Point mutations in a nanobody modelled against a Bacterioplanes sanyensis dehydrogenase

Target dehydrogenase sequence: MSYVLTSRTQYHVELLQQLQQRLQKASEVVPAATLEALEEIIVALQHQQPHAHELGQDWLSTLATHQPQLVPAIERDLFWFFGGSCLHTLTDEEIESFQQLDEQADEAEQAGQPFDRTAVRKALLSR

Starting nanobody sequence: DVQLQASGGGSVQAGGSLRLSCVASQNIFEKNVSGWYRQVPGSQRERVALIHGGSTDYAGSVEGRFTISRDNAKNSIYLQMNNLKPEDSAVYYCRAYYGQVYWGQGTQVTVSS

Predicted complex (target, then binder):
């Protein structure tokens, strides 16, 4: 197991990469600066840079404020992952589910057990 | 199991300040989302402020006037409320997640014009 990225961080990097693909297909309505900033966040997370979460938090909160038409294209997980002012976008029920998801992930890690984040997420958020 | 005790409410004139405190029976605030909610009779509770790790979020109606903070050594979160308005009058509740959701008992804030 690599010490470069946690499985939690790797999962969210994949969500950001999927978001990047969706936004690139909509390039006529997405400013180039928005796409450049998203690439910076992905790279910062992949290199475990200490400012990566601040970059993502600022990016998402600014995007939710100034380009709310793009919010439906963004997985809710990312608002939880970056936290802070991004939590404004989430309902209390979503926050509870994501907190529970991370607790179950932590429990599995402490037990040395595999954790299927996609499957557990689906079960918790469909409630 | 986990107990949350909210305090610091009272009556003030508009423009005044109050500081709410919420003390937990054990260390739950450091790694878990927590915050302050308020309720006016006949309405649903509304989210006022959240704190999670080193980051905060506020309802638009209180941003710039209210500040949430945490003191891990005292197992406490706080809400500093400045420039209070009559529409801030409500019962204020602290809320925290720790395996499940816990609510403190409310503390009344009354702001007279």
């Amino acid at each position: 197991m690599s010490y470069v990225l946690t499985s939690r961080t790797q999962y969210h990097v994949e969500l950001l990469q999927q978001l990047q693909q969706r936004l690139q297909k909509a390039s006529e309505v997405v400013p180039a600066a928005t796409l450049e900033a998203l690439e910076e966040i992905i790279v910062a997370l992949q290199h475990q840079q200490p400012h990566a979460h601040e970059l993502g938090q600022d990016w998402l909160s600014t995007l939710a404020t100034h380009q709310p038409q793009l919010v439906p294209a963004i997985e809710r997980d990312l608002f939880w992952f970056f936290g802070g002012s991004c939590l404004h976008t989430l309902t209390d029920e979503e926050i509870e589910s994501f907190q529970q998801l991370d607790e179950q992930a932590d429990e599995a890690e402490q037990a040395g057990q595999p954790f299927d984040r996609t499957a557990v997420r689906k079960a918790l958020l469909s409630r | 199991d986990v107990q949350l005790q909210a305090s610091g409410g009272g009556s003030v004139q508009a423009g005044g300040s109050l500081r709410l405190s919420c003390v937990a029976s054990q260390n739950i605030f450091e790694k878990n989302v927590s915050g302050w909610y308020r309720q006016v009779p006949g309405s649903q509770r509304e989210r006022v402020a959240l704190i999670h790790g080193g980051s905060t979020d506020y309802a638009g109606s209180v941003e710039g006037r209210f500040t949430i903070s945490r003191d891990n050594a005292k197992n406490s979160i706080y809400l500093q409320m400045n420039n209070l308005k009559p529409e801030d009058s409500a019962v204020y509740y602290c809320r925290a997640y720790y395996g499940q959701v816990y609510w403190g008992q409310g503390t009344q804030v009354t702001v007279s014009s």

The site was largely helical, running from target Trp80 through Leu87 and His88 to an acidic stretch bearing Asp92, Glu96, Glu103 and Glu107. The nanobody met it with all three complementarity-determining regions (CDRs) and with framework residues Tyr37 and Arg47. All structures and outcomes were computed, not measured in an assay.

Numbering is sequential along each chain rather than by an antibody scheme, and residues are the nanobody's unless marked as the target's. Each step was made on, and compared with, the current lead, which was initially the starting design.

1. Asp57 to Ile, in CDR2, weakened predicted binding. Aspartate had hydrogen-bonded to both the side chain and backbone of target His88. Isoleucine lay against target Ser85, Leu87 and His88 but could form neither bond, suggesting that nonpolar contact was a poor substitute.

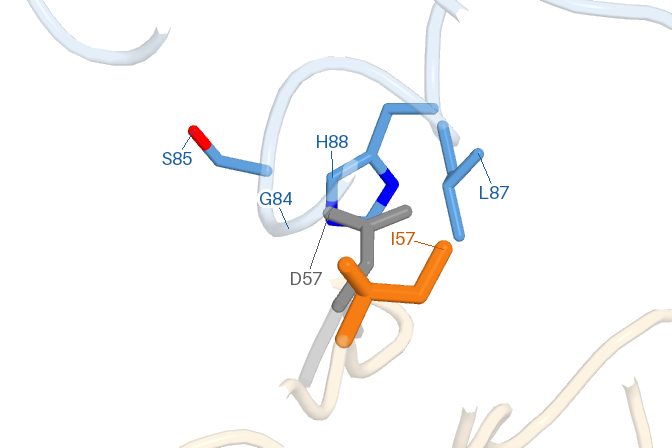
Asp57 to Ile beside target Ser85, Leu87 and His88, with the old side chain gray, the new one orange and target residues blue. Here and below, any dashes link polar atoms that lie close in one sampled model; a bond that most other predictions lack is treated as absent in the text.

2. For His52 to Gly in CDR2 with Tyr97 to Ala in CDR3, predicted binding deteriorated sharply. Histidine had rested against target Trp80, and tyrosine against target Gln99, Gln100 and Glu103. Truncating both probably removed too much contact surface, although no reliable complex emerged to confirm this.

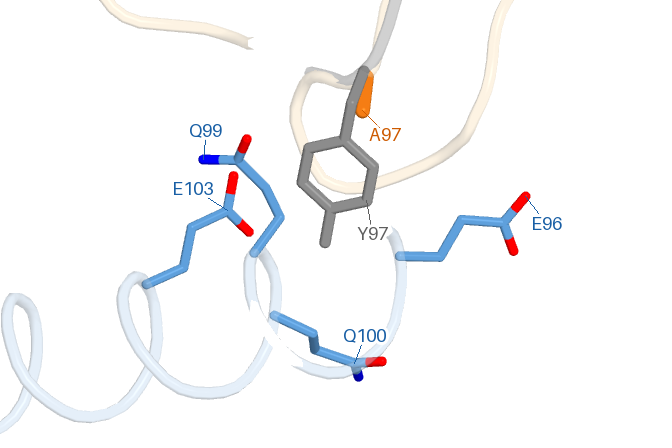
Tyr97 to Ala, superposed on the earlier pose, with target Gln99, Gln100 and Glu103.

3. Introduced together in CDR3, Tyr97 to Met and Gly99 to Trp greatly loosened modelled binding. Methionine lacked the hydroxyl for tyrosine's hydrogen bond to target Glu103, and tryptophan added bulk where glycine had only grazed that residue. The variant could not be placed with confidence, and neither mutation could be singled out.

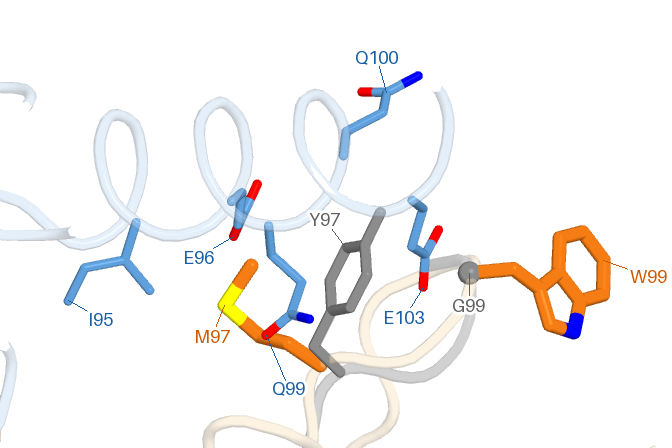
Tyr97 to Met and Gly99 to Trp, superposed on the earlier pose, with target Gln99, Gln100 and Glu103.

4. The Thr56 to Asp change in CDR2 hurt predicted binding badly, leaving no dependable pose. Threonine had only skimmed target Gly84 and Ser85, so lost contacts did not explain the result. Added negative charge may have been unwelcome near an acidic surface.

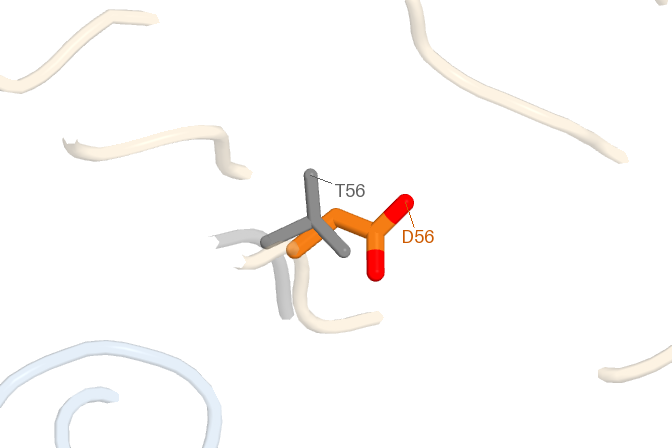
Thr56 to Asp, with no target residue near enough to be drawn.

5. Gly99 to Asn weakened computed binding. Asparagine came near target Glu103 and Glu107 without bonding to either. Meanwhile, hydrogen bonds from Tyr97 to target Glu103 and from Arg47 to the target His88 backbone disappeared, so the neutral amide seemed to disturb the interface while offering little in return.

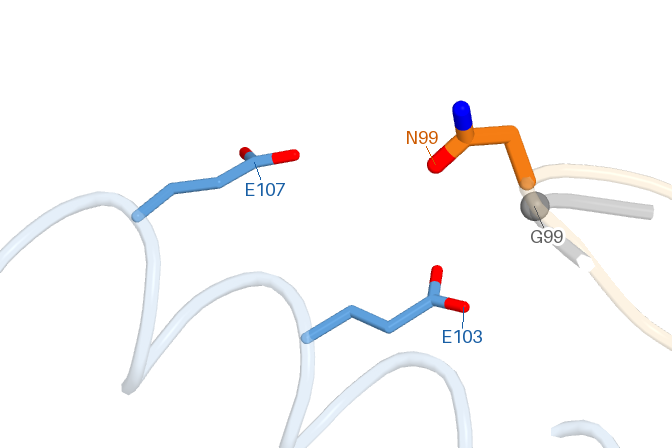
Gly99 to Asn with target Glu103 and Glu107.

6. For Tyr98 to Arg, in CDR3, predicted binding improved, and the variant became the current lead. Tyrosine had made no consistent contact, and arginine only brushed target Gln99. Elsewhere, Ser55 gained a hydrogen bond to the target Gly84 backbone, Val33 reached target Trp80 and Asp57 reached target Leu87, while Tyr97 left target Glu103 and Val101 left target Glu96. The benefit was probably indirect, perhaps involving longer-range attraction to the acidic stretch.

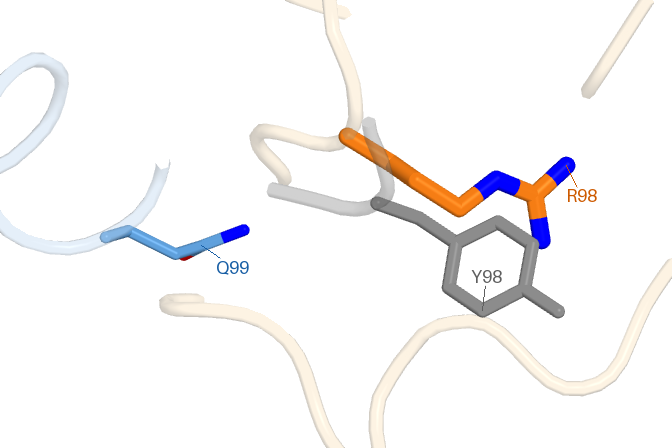
Tyr98 to Arg with target Gln99.

7. Introduced into the current lead, Ala59 to Ile in CDR2 and Tyr97 to Ile loosened modelled binding. Position 59 remained marginal to target His88. Ile97 still lay against target Glu96 and Gln99 but lacked the earlier backbone hydrogen bond to the latter. The pose shifted, and the new Ser55 and Asp57 contacts were lost, which may account for the decline.

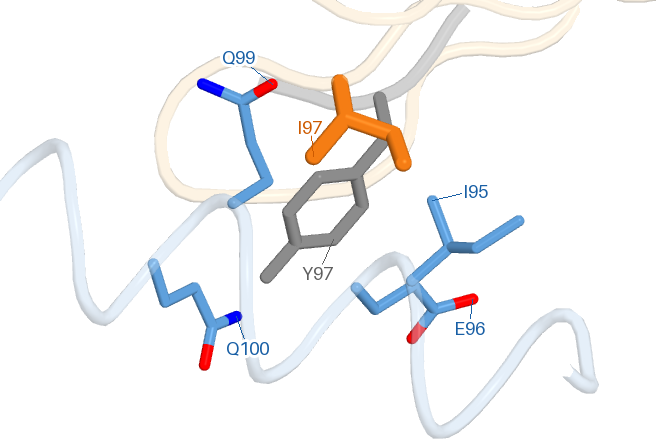
Tyr97 to Ile with target Glu96 and Gln99.

8. The Tyr58 to Trp change in CDR2 hurt predicted binding severely. The backbone at this position had hydrogen-bonded to target His88, whereas with tryptophan only a faint contact remained. The larger ring may have displaced the main chain.

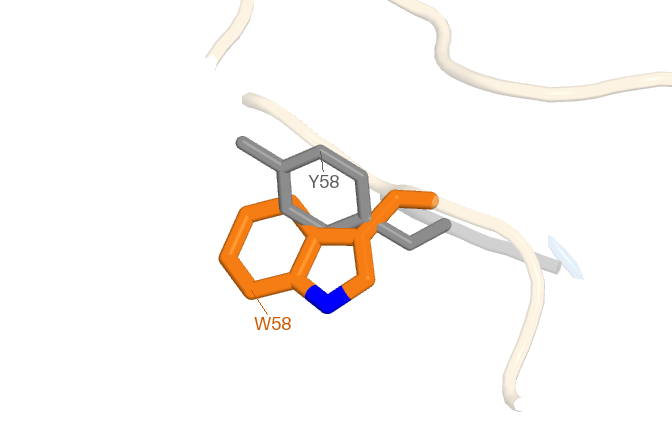
Tyr58 to Trp, with no target residue within drawing distance.

9. Arg95 to Lys with Tyr97 to Asn, both in CDR3, greatly weakened computed binding and gave no trustworthy complex. Arginine had formed a salt bridge with target Glu96, against which Tyr97 also lay. Lysine kept the charge but not the reach or branched hydrogen bonding of arginine, a possible cause that this pair could not isolate.

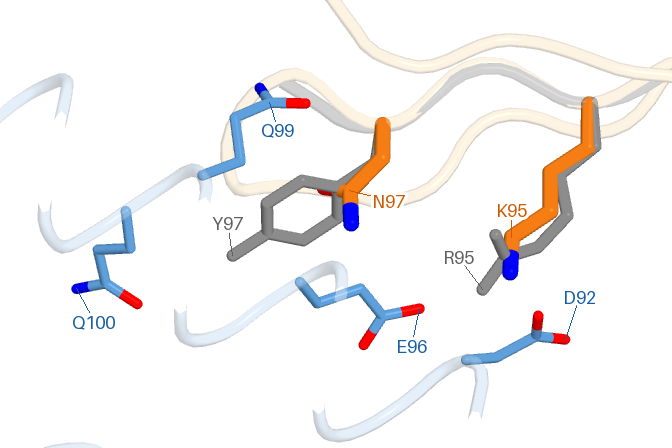
Arg95 to Lys and Tyr97 to Asn, superposed on the earlier pose, with target Asp92, Glu96 and Gln99.

10. For Val33 to Phe, in CDR1, predicted binding deteriorated steeply. Valine had fitted against target Trp80 and Ile95. Phenylalanine kept the Ile95 contact and the backbone bond to target Gln99 but met target Asp92 instead of Trp80. Arg95 gained a salt bridge to that aspartate, yet Tyr58 lost its bond to target His88. The ring appeared too large for this hydrophobic patch.

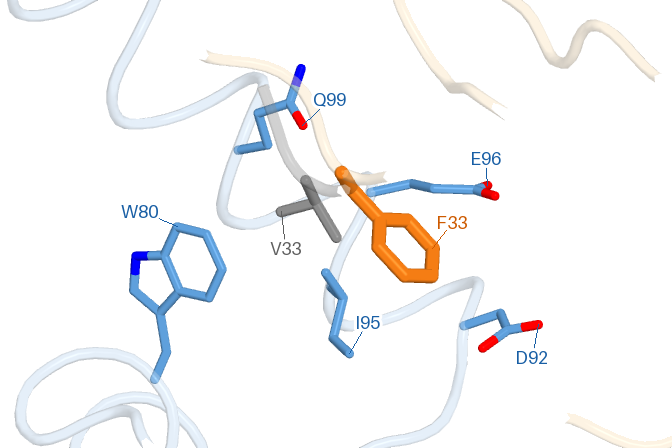
Val33 to Phe with target Trp80, Asp92, Ile95 and Gln99.

11. Built into the current lead, Gly99 to Arg tightened modelled binding and was carried forward. Where glycine had no lasting contact, arginine formed a salt bridge with target Glu107. Its length and charge, both lacking in asparagine at step 5, apparently outweighed the loss of the Ser55 and Asp57 contacts gained at step 6.

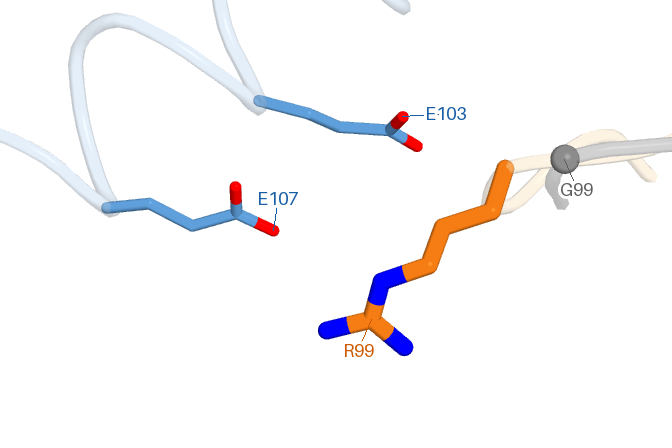
Gly99 to Arg with target Glu103 and Glu107.

12. The paired CDR2 changes His52 to Lys and Ser55 to Thr helped predicted binding, and both joined the current lead. Lysine kept the contact with target Trp80, hydrogen-bonded to its backbone and reached target Leu87, despite lying near the like charge of target Arg8. Threonine bonded to the backbone of target Gly84, which serine had merely approached in the preceding lead. Asn32 also switched its hydrogen bond from target Gln99 to Glu103. Either new backbone bond could have contributed.

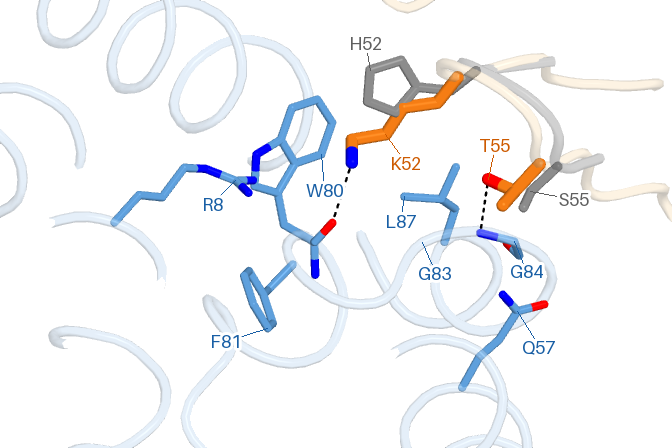
His52 to Lys and Ser55 to Thr with target Arg8, Trp80, Gly84 and Leu87.

13. Asp57 to Tyr with Arg99 to Thr weakened computed binding. Tyrosine retained a hydrogen bond to target His88 but lost the one to its backbone, along with contacts to target Gly84 and Ser85. Threonine bonded to target Glu103 but gave up the salt bridge to target Glu107. Both losses were plausible causes, in keeping with steps 1 and 11.

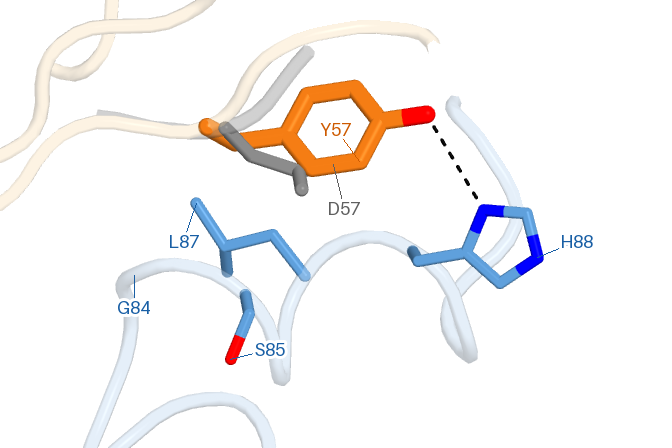
Asp57 to Tyr with target Gly84, Ser85 and His88.

14. For Tyr97 to Lys with Arg98 to Val, predicted binding fell sharply. Tyrosine had spanned target Glu96, Gln99 and Gln100, hydrogen-bonding to the last, whereas lysine touched only Glu96. Position 98 stayed peripheral, and Asn32 lost its bond to target Glu103. Moving the positive charge one residue along apparently did not preserve its benefit, though the two effects were inseparable.

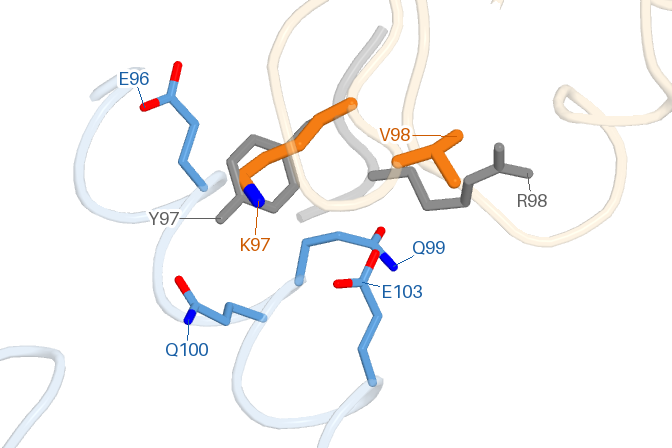
Tyr97 to Lys and Arg98 to Val with target Glu96, Gln99, Gln100 and Glu103.

15. Introduced together, Leu50 to Asp in CDR2 and Tyr97 to Ile greatly loosened modelled binding, and no convincing pose was found. Leucine had made a hydrophobic contact with target Leu87, where a carboxylate would probably be costly to bury. Isoleucine also could not supply tyrosine's hydrogen bond to target Gln100.

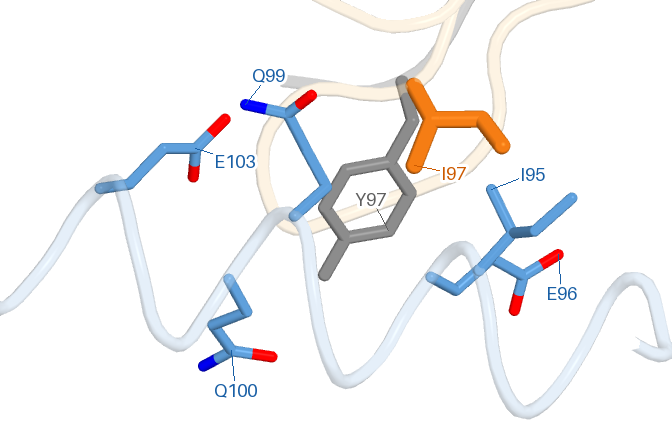
Tyr97 to Ile, superposed on the earlier pose, with target Glu96, Gln99 and Gln100.

16. The combination of Val33 to Phe and Arg95 to Asp hurt predicted binding badly, leaving the pose unresolved. Phenylalanine had already been unfavorable alone. Aspartate replaced a salt-bridging arginine with a negative charge beside target Asp92 and Glu96, which would be expected to repel it.

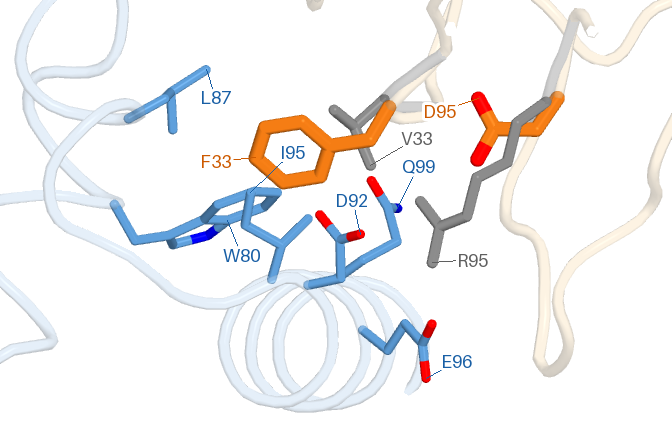
Val33 to Phe and Arg95 to Asp, superposed on the earlier pose, with target Trp80, Asp92, Ile95 and Glu96.

17. Lys52 to Phe with Arg95 to Gln greatly weakened computed binding, again without a reliable complex. Phenylalanine could not reproduce lysine's hydrogen bond to the target Trp80 backbone, and neutral glutamine could not form a salt bridge with target Glu96. Their separate costs remained unknown.

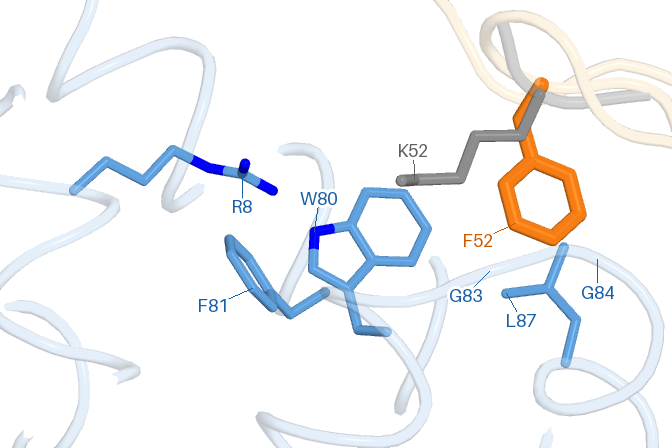
Lys52 to Phe, superposed on the earlier pose, with target Arg8, Trp80 and Leu87.

18. For Tyr97 to Asn, predicted binding persisted essentially unchanged, and the current lead was kept. Asparagine touched only target Gln99, losing tyrosine's contacts with target Glu96 and Gln100. In possible compensation, the Arg99 backbone bonded to target Gln100, while Asn32 switched from target Glu103 back to Gln99. The ring was thus dispensable here, which pointed toward Arg95 to Lys as the liability in step 9, although the lead had changed since then.

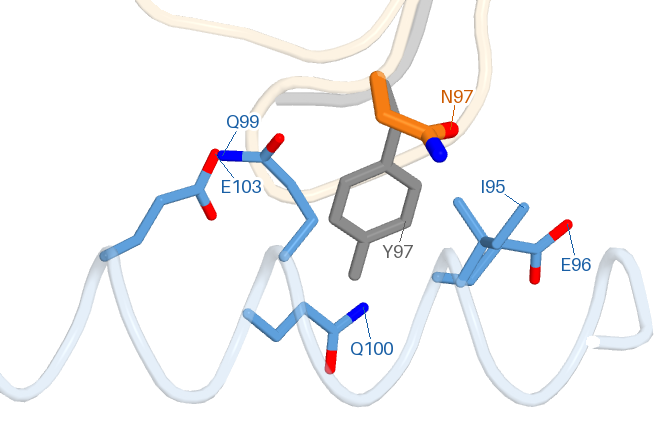
Tyr97 to Asn with target Glu96, Gln99 and Gln100.

The best design carried His52 to Lys, Ser55 to Thr, Tyr98 to Arg and Gly99 to Arg. Its interface was modelled with confidence, and it was predicted to bind far better than the starting design.

Final nanobody sequence: DVQLQASGGGSVQAGGSLRLSCVASQNIFEKNVSGWYRQVPGSQRERVALIKGGTTDYAGSVEGRFTISRDNAKNSIYLQMNNLKPEDSAVYYCRAYRRQVYWGQGTQVTVSS

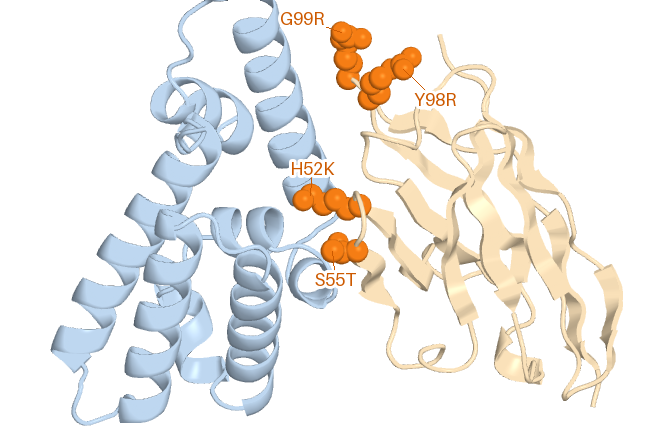
The final complex, with the target pale blue, the nanobody pale orange and side chains that differ from the start as orange spheres.

Overall, the predictions favored positive charge toward the target's acidic stretch: Arg95 paired with target Glu96, Arg99 with target Glu107, and Arg98 nearby. Arg47 and Tyr37 engaged target Asp92 in the final model but were never varied. At the hydrophobic patch, the predictions favored modest aliphatic side chains, with Val33 against target Trp80 and Ile95, and Leu50 against target Leu87. Around these, they favored hydrogen-bonding groups: Asp57 for target His88, and Lys52 and Thr55, tested as a pair, for the backbones of target Trp80 and Gly84. Position 97 accepted tyrosine or asparagine.

The predictions disfavored larger rings at positions 33 and 58, aspartate at 56, isoleucine at 57 and asparagine at 99. Every variant that replaced Arg95 or Leu50 also fared far worse, although each carried a second mutation.